Student: What chemical problem does this site on the PBS lyase HEAT-like repeat protein from Methanomicrobiales pose?

Tutor: Its largely helical surface mixes hydrophobic side chains with acids and bases, so a binder must cover nonpolar patches without stranding the charges beside them. Every structure and outcome here is a computational prediction, with no assay behind it.

Student: The target sequence is: MSLEWQGQEYSVLPRGGVYDLISAAQSGADSETRQRAVAALGKSGDPRAVRPVADLLYDADPEIRLASAIALGLLRSGRPVDDLVARLRDRTEHAAIREQAAVALTAIRSTGAVCGLREFAADGNEDDALRTRTENLLKGIGAKEMSSGP

The starting minibinder, our first incumbent, is: SRRRRSLRMQLRLPWVALRILDPEDEEENRRADRLLEEASRGIESGDFAAAERALDALSEIVQQRVAAWQRRNQ

Here is the predicted structure of the unmutated complex.
Amino acid sequence: MSLEWQGQEYSVLPRGGVYDLISAAQSGADSETRQRAVAALGKSGDPRAVRPVADLLYDADPEIRLASAIALGLLRSGRPVDDLVARLRDRTEHAAIREQAAVALTAIRSTGAVCGLREFAADGNEDDALRTRTENLLKGIGAKEMSSGP
Amino acid sequence: SRRRRSLRMQLRLPWVALRILDPEDEEENRRADRLLEEASRGIESGDFAAAERALDALSEIVQQRVAAWQRRNQ
């Protein structure tokens, strides 16, 4: 269920705009309300969402942490790269969330994001499946960069 | 069992991701729904290999939806 806007999708922002969504993501009554707000923030493309969503990478609810990683990939800001690398490298974190941190870093494609992915993939102490996934993501970046030229 | 409980948690996360990310088309969305059902069925019946295969396929769908969104917003 979308946030209470007459059955319309969050692509049409509510009256309070991005700040109502930030408030719902931080303080919503239940996990589903918060997840929908985080999703809408990611889809909004609004740079004011970046810091609040990045902070939610550390939320107690793993569903919110996952939603936040996805939303940061949709926003594509380089500001939370260190936070996303920290999620990717946190061995106590759920595999699905670690994977989404890698996907978000791929979407961002900044120098820091690519370096973080490369360092993770090259680290023999990390989980083999996640390293392989990260290598495959990096191959996709390399192919696009070559085809784009200078 | 501990493995069953772990897999149930692992299933919750792709489910959340699929609710956030728009399906590419009806066929892909129906496939995602079938995989969610297959994973749930495998978990509850104790066919954990089947559950893990379905979870892997769901992970690929999530990644494809992210990529599709990126293409639309380049």
């Amino acid at each position: 269920m979308s946030l209470e806007w007459q059955g319309q999708e969050y692509s049409v922002l509510p009256r309070g705009g991005v700040y109502d969504l930030i408030s719902a993501a931080q303080s919503g009554a239940d996990s589903e309300t918060r997840q929908r707000a985080v999703a809408a923030l990611g889809k909004s493309g609004d740079p004011r969402a970046v810091r609040p969503v990045a902070d939610l990478l550390y939320d107690a609810d793993p569903e919110i942490r996952l939603a936040s990683a996805i939303a940061l990939g949709l926003l594509r800001s380089g500001r939370p790269v260190d936070d996303l690398v920290a999620r990717l490298r946190d061995r106590t974190e759920h595999a699905a969330i670690r994977e989404q941190a890698a996907v978000a870093l791929t979407a961002i494609r900044s120098t820091g994001a690519v370096c973080g992915l490369r360092e993770f993939a090259a680290d023999g102490n990390e989980d083999d499946a996640l390293r392989t996934r990260t290598e495959n993501l990096l191959k996709g970046i390399g192919a696009k960069e070559m085809s784009s030229g200078p | 069992s501990r493995r069953r409980r772990s897999l149930r948690m692992q299933l919750r996360l792709p489910w959340v991701a699929l609710r956030i990310l728009d399906p590419e088309d009806e066929e892909e969305n129906r496939r995602a729904d079938r995989l969610l059902e297959e994973a749930s069925r495998g978990i509850e019946s104790g066919d954990f290999a089947a559950a893990e295969r379905a979870l892997d396929a769901l992970s690929e769908i999530v990644q494809q939806r992210v990529a599709a969104w990126q293409r639309r917003n380049q």

Round one is R12->D, in the binder's first helix, where the arginine forms a salt bridge with target E63. How would you describe its impact on binding?

Tutor: Strongly negative, the predictions say. No reliable pose emerges, probably because an acid now faces an acid.

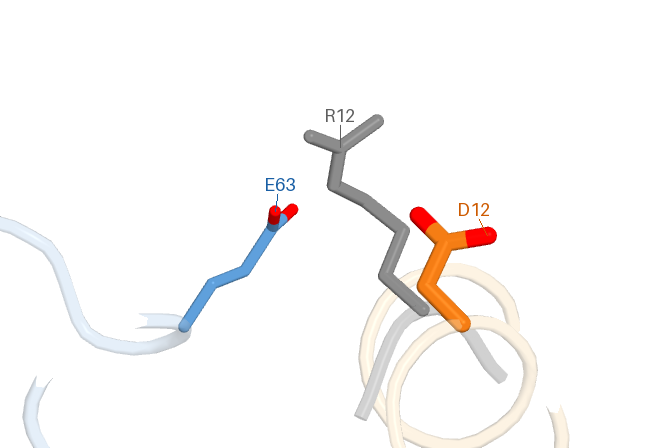
R12->D overlaid on the incumbent's pose near target E63, with the old side chain gray, the new one orange and target residues blue. These views use one predicted model apiece and draw its polar contacts as dashes; the text goes by what most predictions agree on, which may be fewer bonds.

Student: Round two pairs R12->I with Q10->L, at a first-helix position without steady target contact. Does that reduce affinity?

Tutor: Yes, predicted affinity falls sharply, and the binder finds no settled placement. Isoleucine cannot pair with target E63, which would fit round one, though Q10->L may contribute.

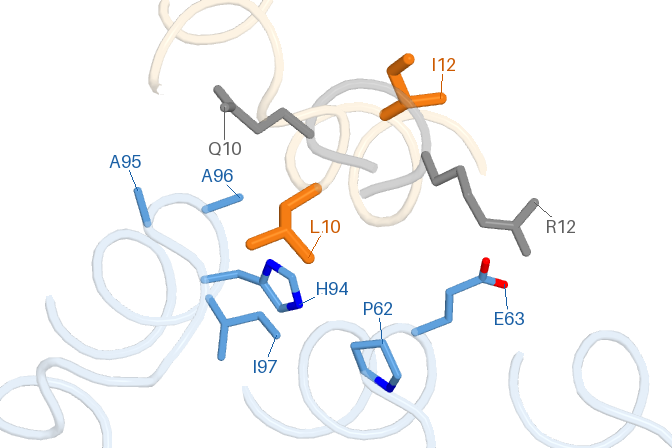
R12->I and Q10->L overlaid on the incumbent's pose near target P62, E63 and H94.

Student: Round three makes A17->G and R19->Q in the first helix. A17 grazes target L66 and I70, while R19 pairs with target E32 near the like-charged R36. I claim this impairs recognition. True?

Tutor: True, predicted recognition suffers badly, leaving no trustworthy pose. Glycine may loosen the helix and glutamine gives up the charge, but I cannot separate their effects.

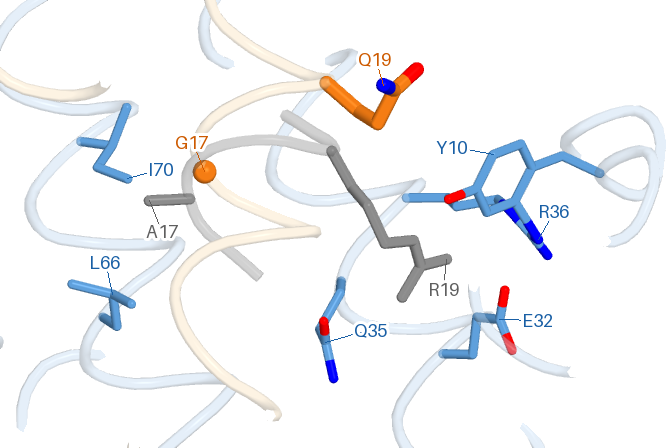
R19->Q and A17->G with target E32, R36, L66 and I70.

Student: Round four combines M9->Y and L21->R. M9 rests against target H94, and L21, in the loop after the first helix, against target I70. Would ordering this give me a better binder?

Tutor: No, a much worse one is predicted, with no dependable pose. Either the bulkier ring or the new charge could be responsible.

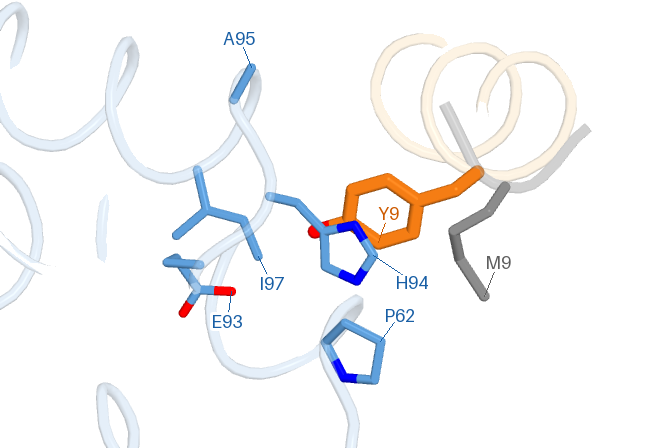
M9->Y overlaid on the incumbent's pose near target P62 and H94.

Student: Round five is L21->R alone, again at the contact with target I70. What is its impact on binding strength?

Tutor: Predicted strength drops steeply, and the placement is again uncertain. A charge probably sits poorly against that hydrophobic side chain. This mutation suffices to explain round four, so M9->Y remains unjudged.

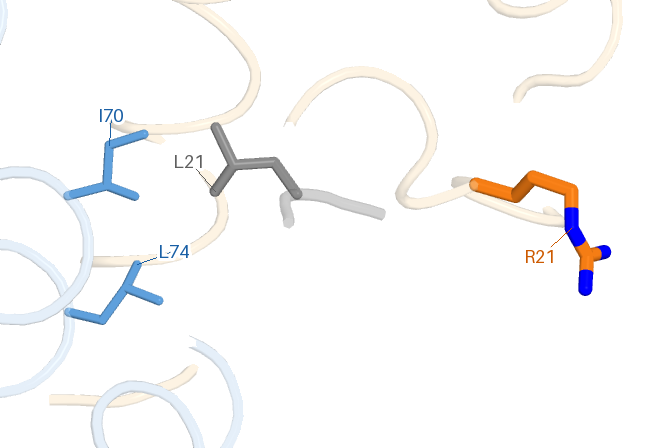
L21->R overlaid on the incumbent's pose near target I70 and L74.

Student: Round six brings Q10->N and, in the third helix, E60->D. Neither old residue touches the target steadily. True or false: this variant binds less tightly than the incumbent.

Tutor: False; it is predicted to bind far more tightly and becomes the incumbent. Neither new residue makes steady contact either. Elsewhere, binder N73 gains a backbone hydrogen bond with target R76, and binder Q63 leaves target V103. These contacts don't explain so large a gain, and neither mutation can take sole credit.

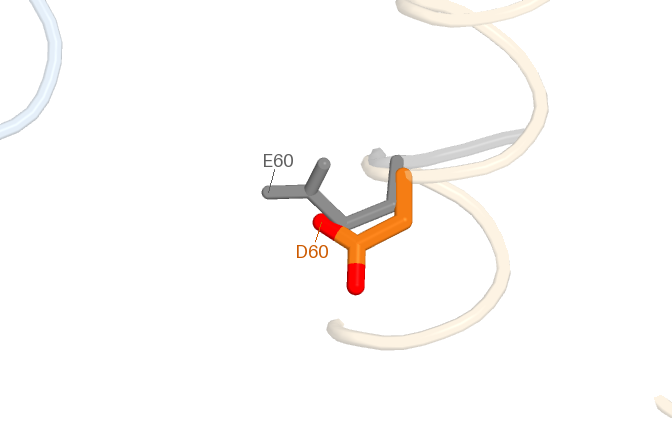
E60->D, with no target residue close enough to draw.

Student: Round seven is N73->Y, at the third-helix residue bonded to target R76. How would you describe its impact?

Tutor: Negative, according to the predictions, so N73 stays. The tyrosine only brushes target K43, and the bond is gone. Binder R12 and W69 gain packing, but binder I20 loses target I70 and binder V66 loses target V103. The ring may disturb how the helices sit.

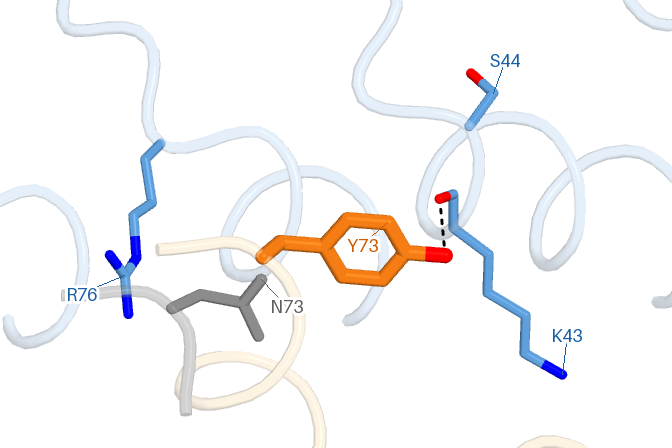
N73->Y with target K43, S44 and R76.

Student: Round eight is V66->N, where the third helix packs against target V103. Does it reduce affinity?

Tutor: No, predicted affinity rises greatly, making this the incumbent. Asparagine keeps the V103 contact and adds a hydrogen bond to target Q100. A compact amide seems to suit this boundary between nonpolar and polar surface.

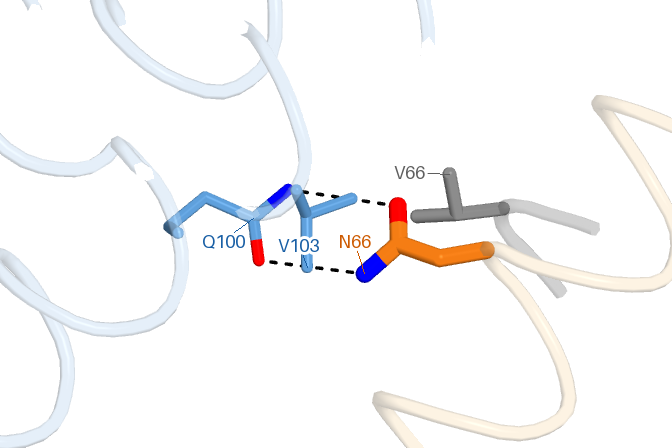
V66->N with target Q100 and V103.

Student: Round nine makes L36->I in the second helix and R71->K in the third. L36 leans on target L3, and R71 skims target K144. Is it true that recognition would be impaired?

Tutor: Not true; predicted recognition holds about steady, and the incumbent stands. I36 packs against target M1 and L3, while K71 has no lasting contact. Both swaps are conservative and probably peripheral.

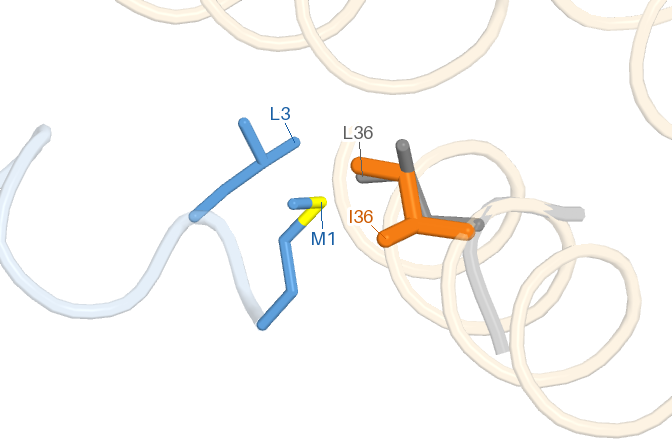
L36->I with target M1 and L3.

Student: Round ten is L13->Y. This first-helix leucine nestles among target P62, E63, L66, H94, A96 and I97. Would ordering it give me a better binder?

Tutor: No, the prediction is for a far worse one. Tyrosine hydrogen-bonds to H94 and packs on L66, H94 and A96, but loses the other three. Binder M9 also loses target P62 and H94. The ring is probably too large for a pocket that leucine fills.

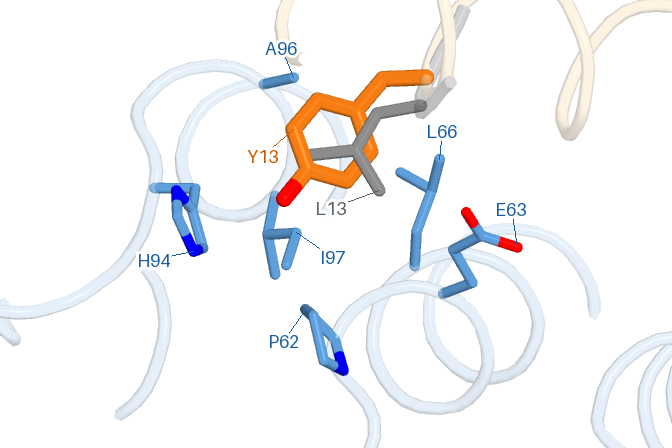
L13->Y with target P62, E63, L66, H94, A96 and I97.

Student: Round eleven is I20->T, ending the first helix. The isoleucine touches target A39, A67 and I70, with a backbone hydrogen bond to target K43. What happens to binding strength?

Tutor: It decreases greatly in the predictions. Threonine keeps those contacts except A67, while binder L13 loses target P62 and binder W69 loses target R76. A smaller, polar side chain likely underfills this hydrophobic patch.

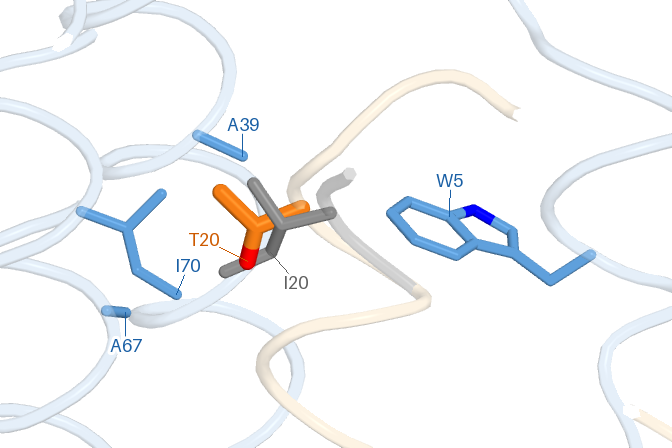
I20->T with target A39, A67 and I70.

Student: Round twelve joins V16->F with R65->P. V16 sits against target Q35, E63 and L66, and R65, in the third helix, hardly reaches target Q6. True or false: this binds less tightly.

Tutor: True, far less tightly by prediction, with no credible pose. Phenylalanine may crowd the interface, and proline may break the helix. Either could suffice.

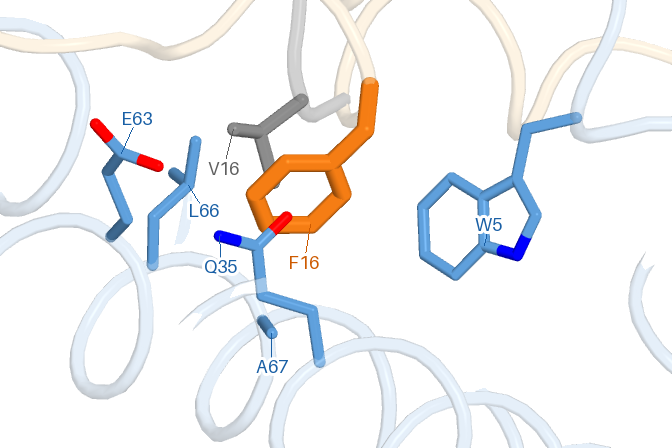
V16->F overlaid on the incumbent's pose near target Q35, E63 and L66.

Student: Round thirteen has L18->F and N66->Q. L18, in the first helix, lightly touches target L3 and Q6; N66 contacts target Q100 and V103. How would you describe the impact?

Tutor: Very negative, as modelled. Q66 keeps the Q100 hydrogen bond but loses V103, and F18 finds no steady partner. The pose shifts, and binder L11 and W15 lose their hold on the target's N-terminus. The longer amide may fit poorly, but the phenylalanine could equally be the cause.

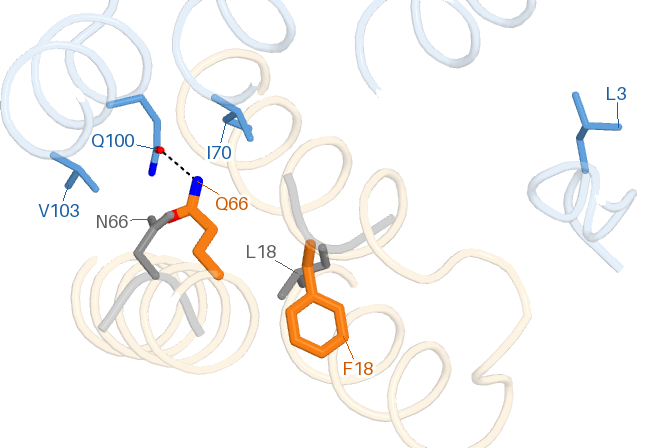
N66->Q and L18->F with target L3, Q100 and V103.

Student: Round fourteen is P14->Y, replacing a first-helix proline with no steady target contact. Does it reduce affinity?

Tutor: No, predicted affinity increases, and this becomes the incumbent. Tyrosine packs on target A96 and hydrogen-bonds to target E99. Binder N10 now bonds to the backbone of target A95 and A96, and binder D56 to target R133, though binder W69 loses target R76. The ring probably fills unused space, and removing proline may steady the helix.

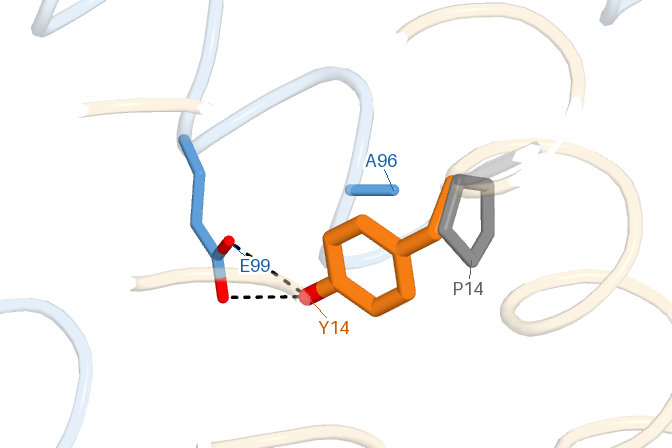
P14->Y with target A96 and E99.

Student: Round fifteen is R19->K. The arginine now packs on target W5 and E32, forming a salt bridge with E32 close to target R36. Suppose I say recognition would be impaired?

Tutor: Not true; predicted recognition barely changes, so R19 stays. Lysine merely grazes target Q35. Losing the salt bridge may be offset by escaping repulsion from R36. That bridge seems dispensable, though lysine keeps the charge, so round three remains ambiguous.

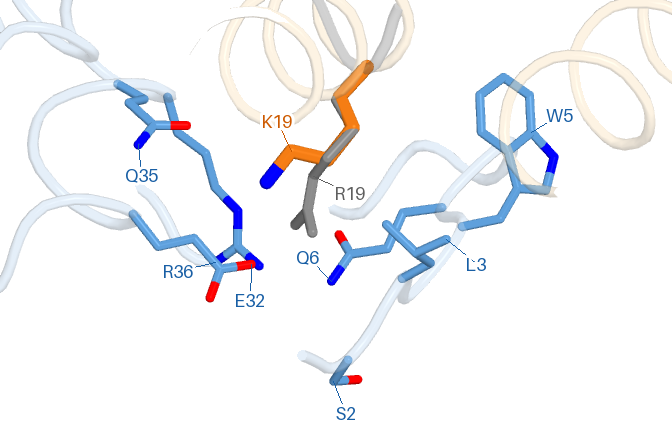
R19->K with target W5, E32, Q35 and R36.

Student: Round sixteen is L36->M, where the second-helix leucine now only brushes target M1. Would ordering it give me a better binder?

Tutor: No, an equivalent one is predicted, and it is not kept. Methionine makes no steady contact, consistent with this being a marginal position.

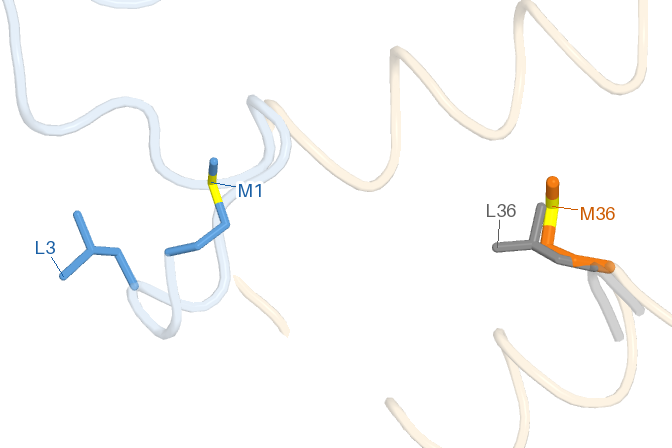
L36->M with target M1 and L3.

Student: Which design is best overall?

Tutor: The one from round fourteen, carrying Q10->N, P14->Y, E60->D and V66->N. It is predicted to bind far better than the start, with a confidently modelled interface.

Its sequence is: SRRRRSLRMNLRLYWVALRILDPEDEEENRRADRLLEEASRGIESGDFAAAERALDALSDIVQQRNAAWQRRNQ

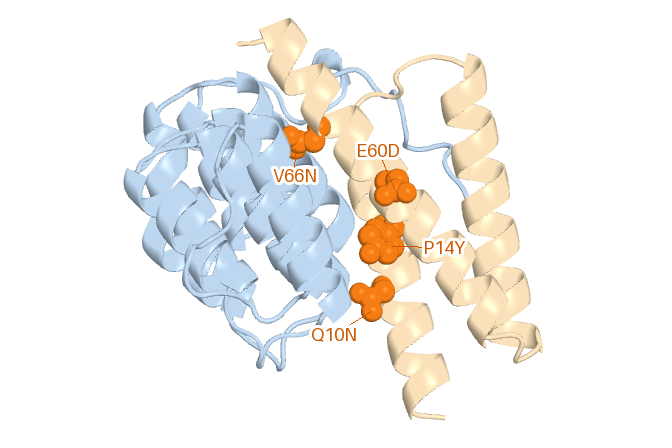
The whole final complex, with the target pale blue, the binder pale orange and side chains that differ from the start as orange spheres.

Student: So what does this target want from a binder?

Tutor: The predictions favor a closely fitted aliphatic face: binder L13 in the pocket around target L66 and I97, V16 beside it, and I20 and L21 over target I70. Around that face they favor a positive R12 opposite target E63, and Y14 reaching target A96 and E99.

On the third helix, they favor a compact amide at binder position 66, whose V103 packing persists in the final model although the Q100 bond does not, and N73 over tyrosine. They also favor binder N10 and D60, tested only together, which end up bonding to the target backbone and pairing with target R133, respectively. Binder position 19 tolerates lysine, and 36 tolerates similar hydrophobic residues.

The predictions argue against an acid at binder position 12, tyrosine at 13, a small polar residue at 20 and arginine at 21. Glycine or proline within a helix also warrants caution, though neither was introduced alone.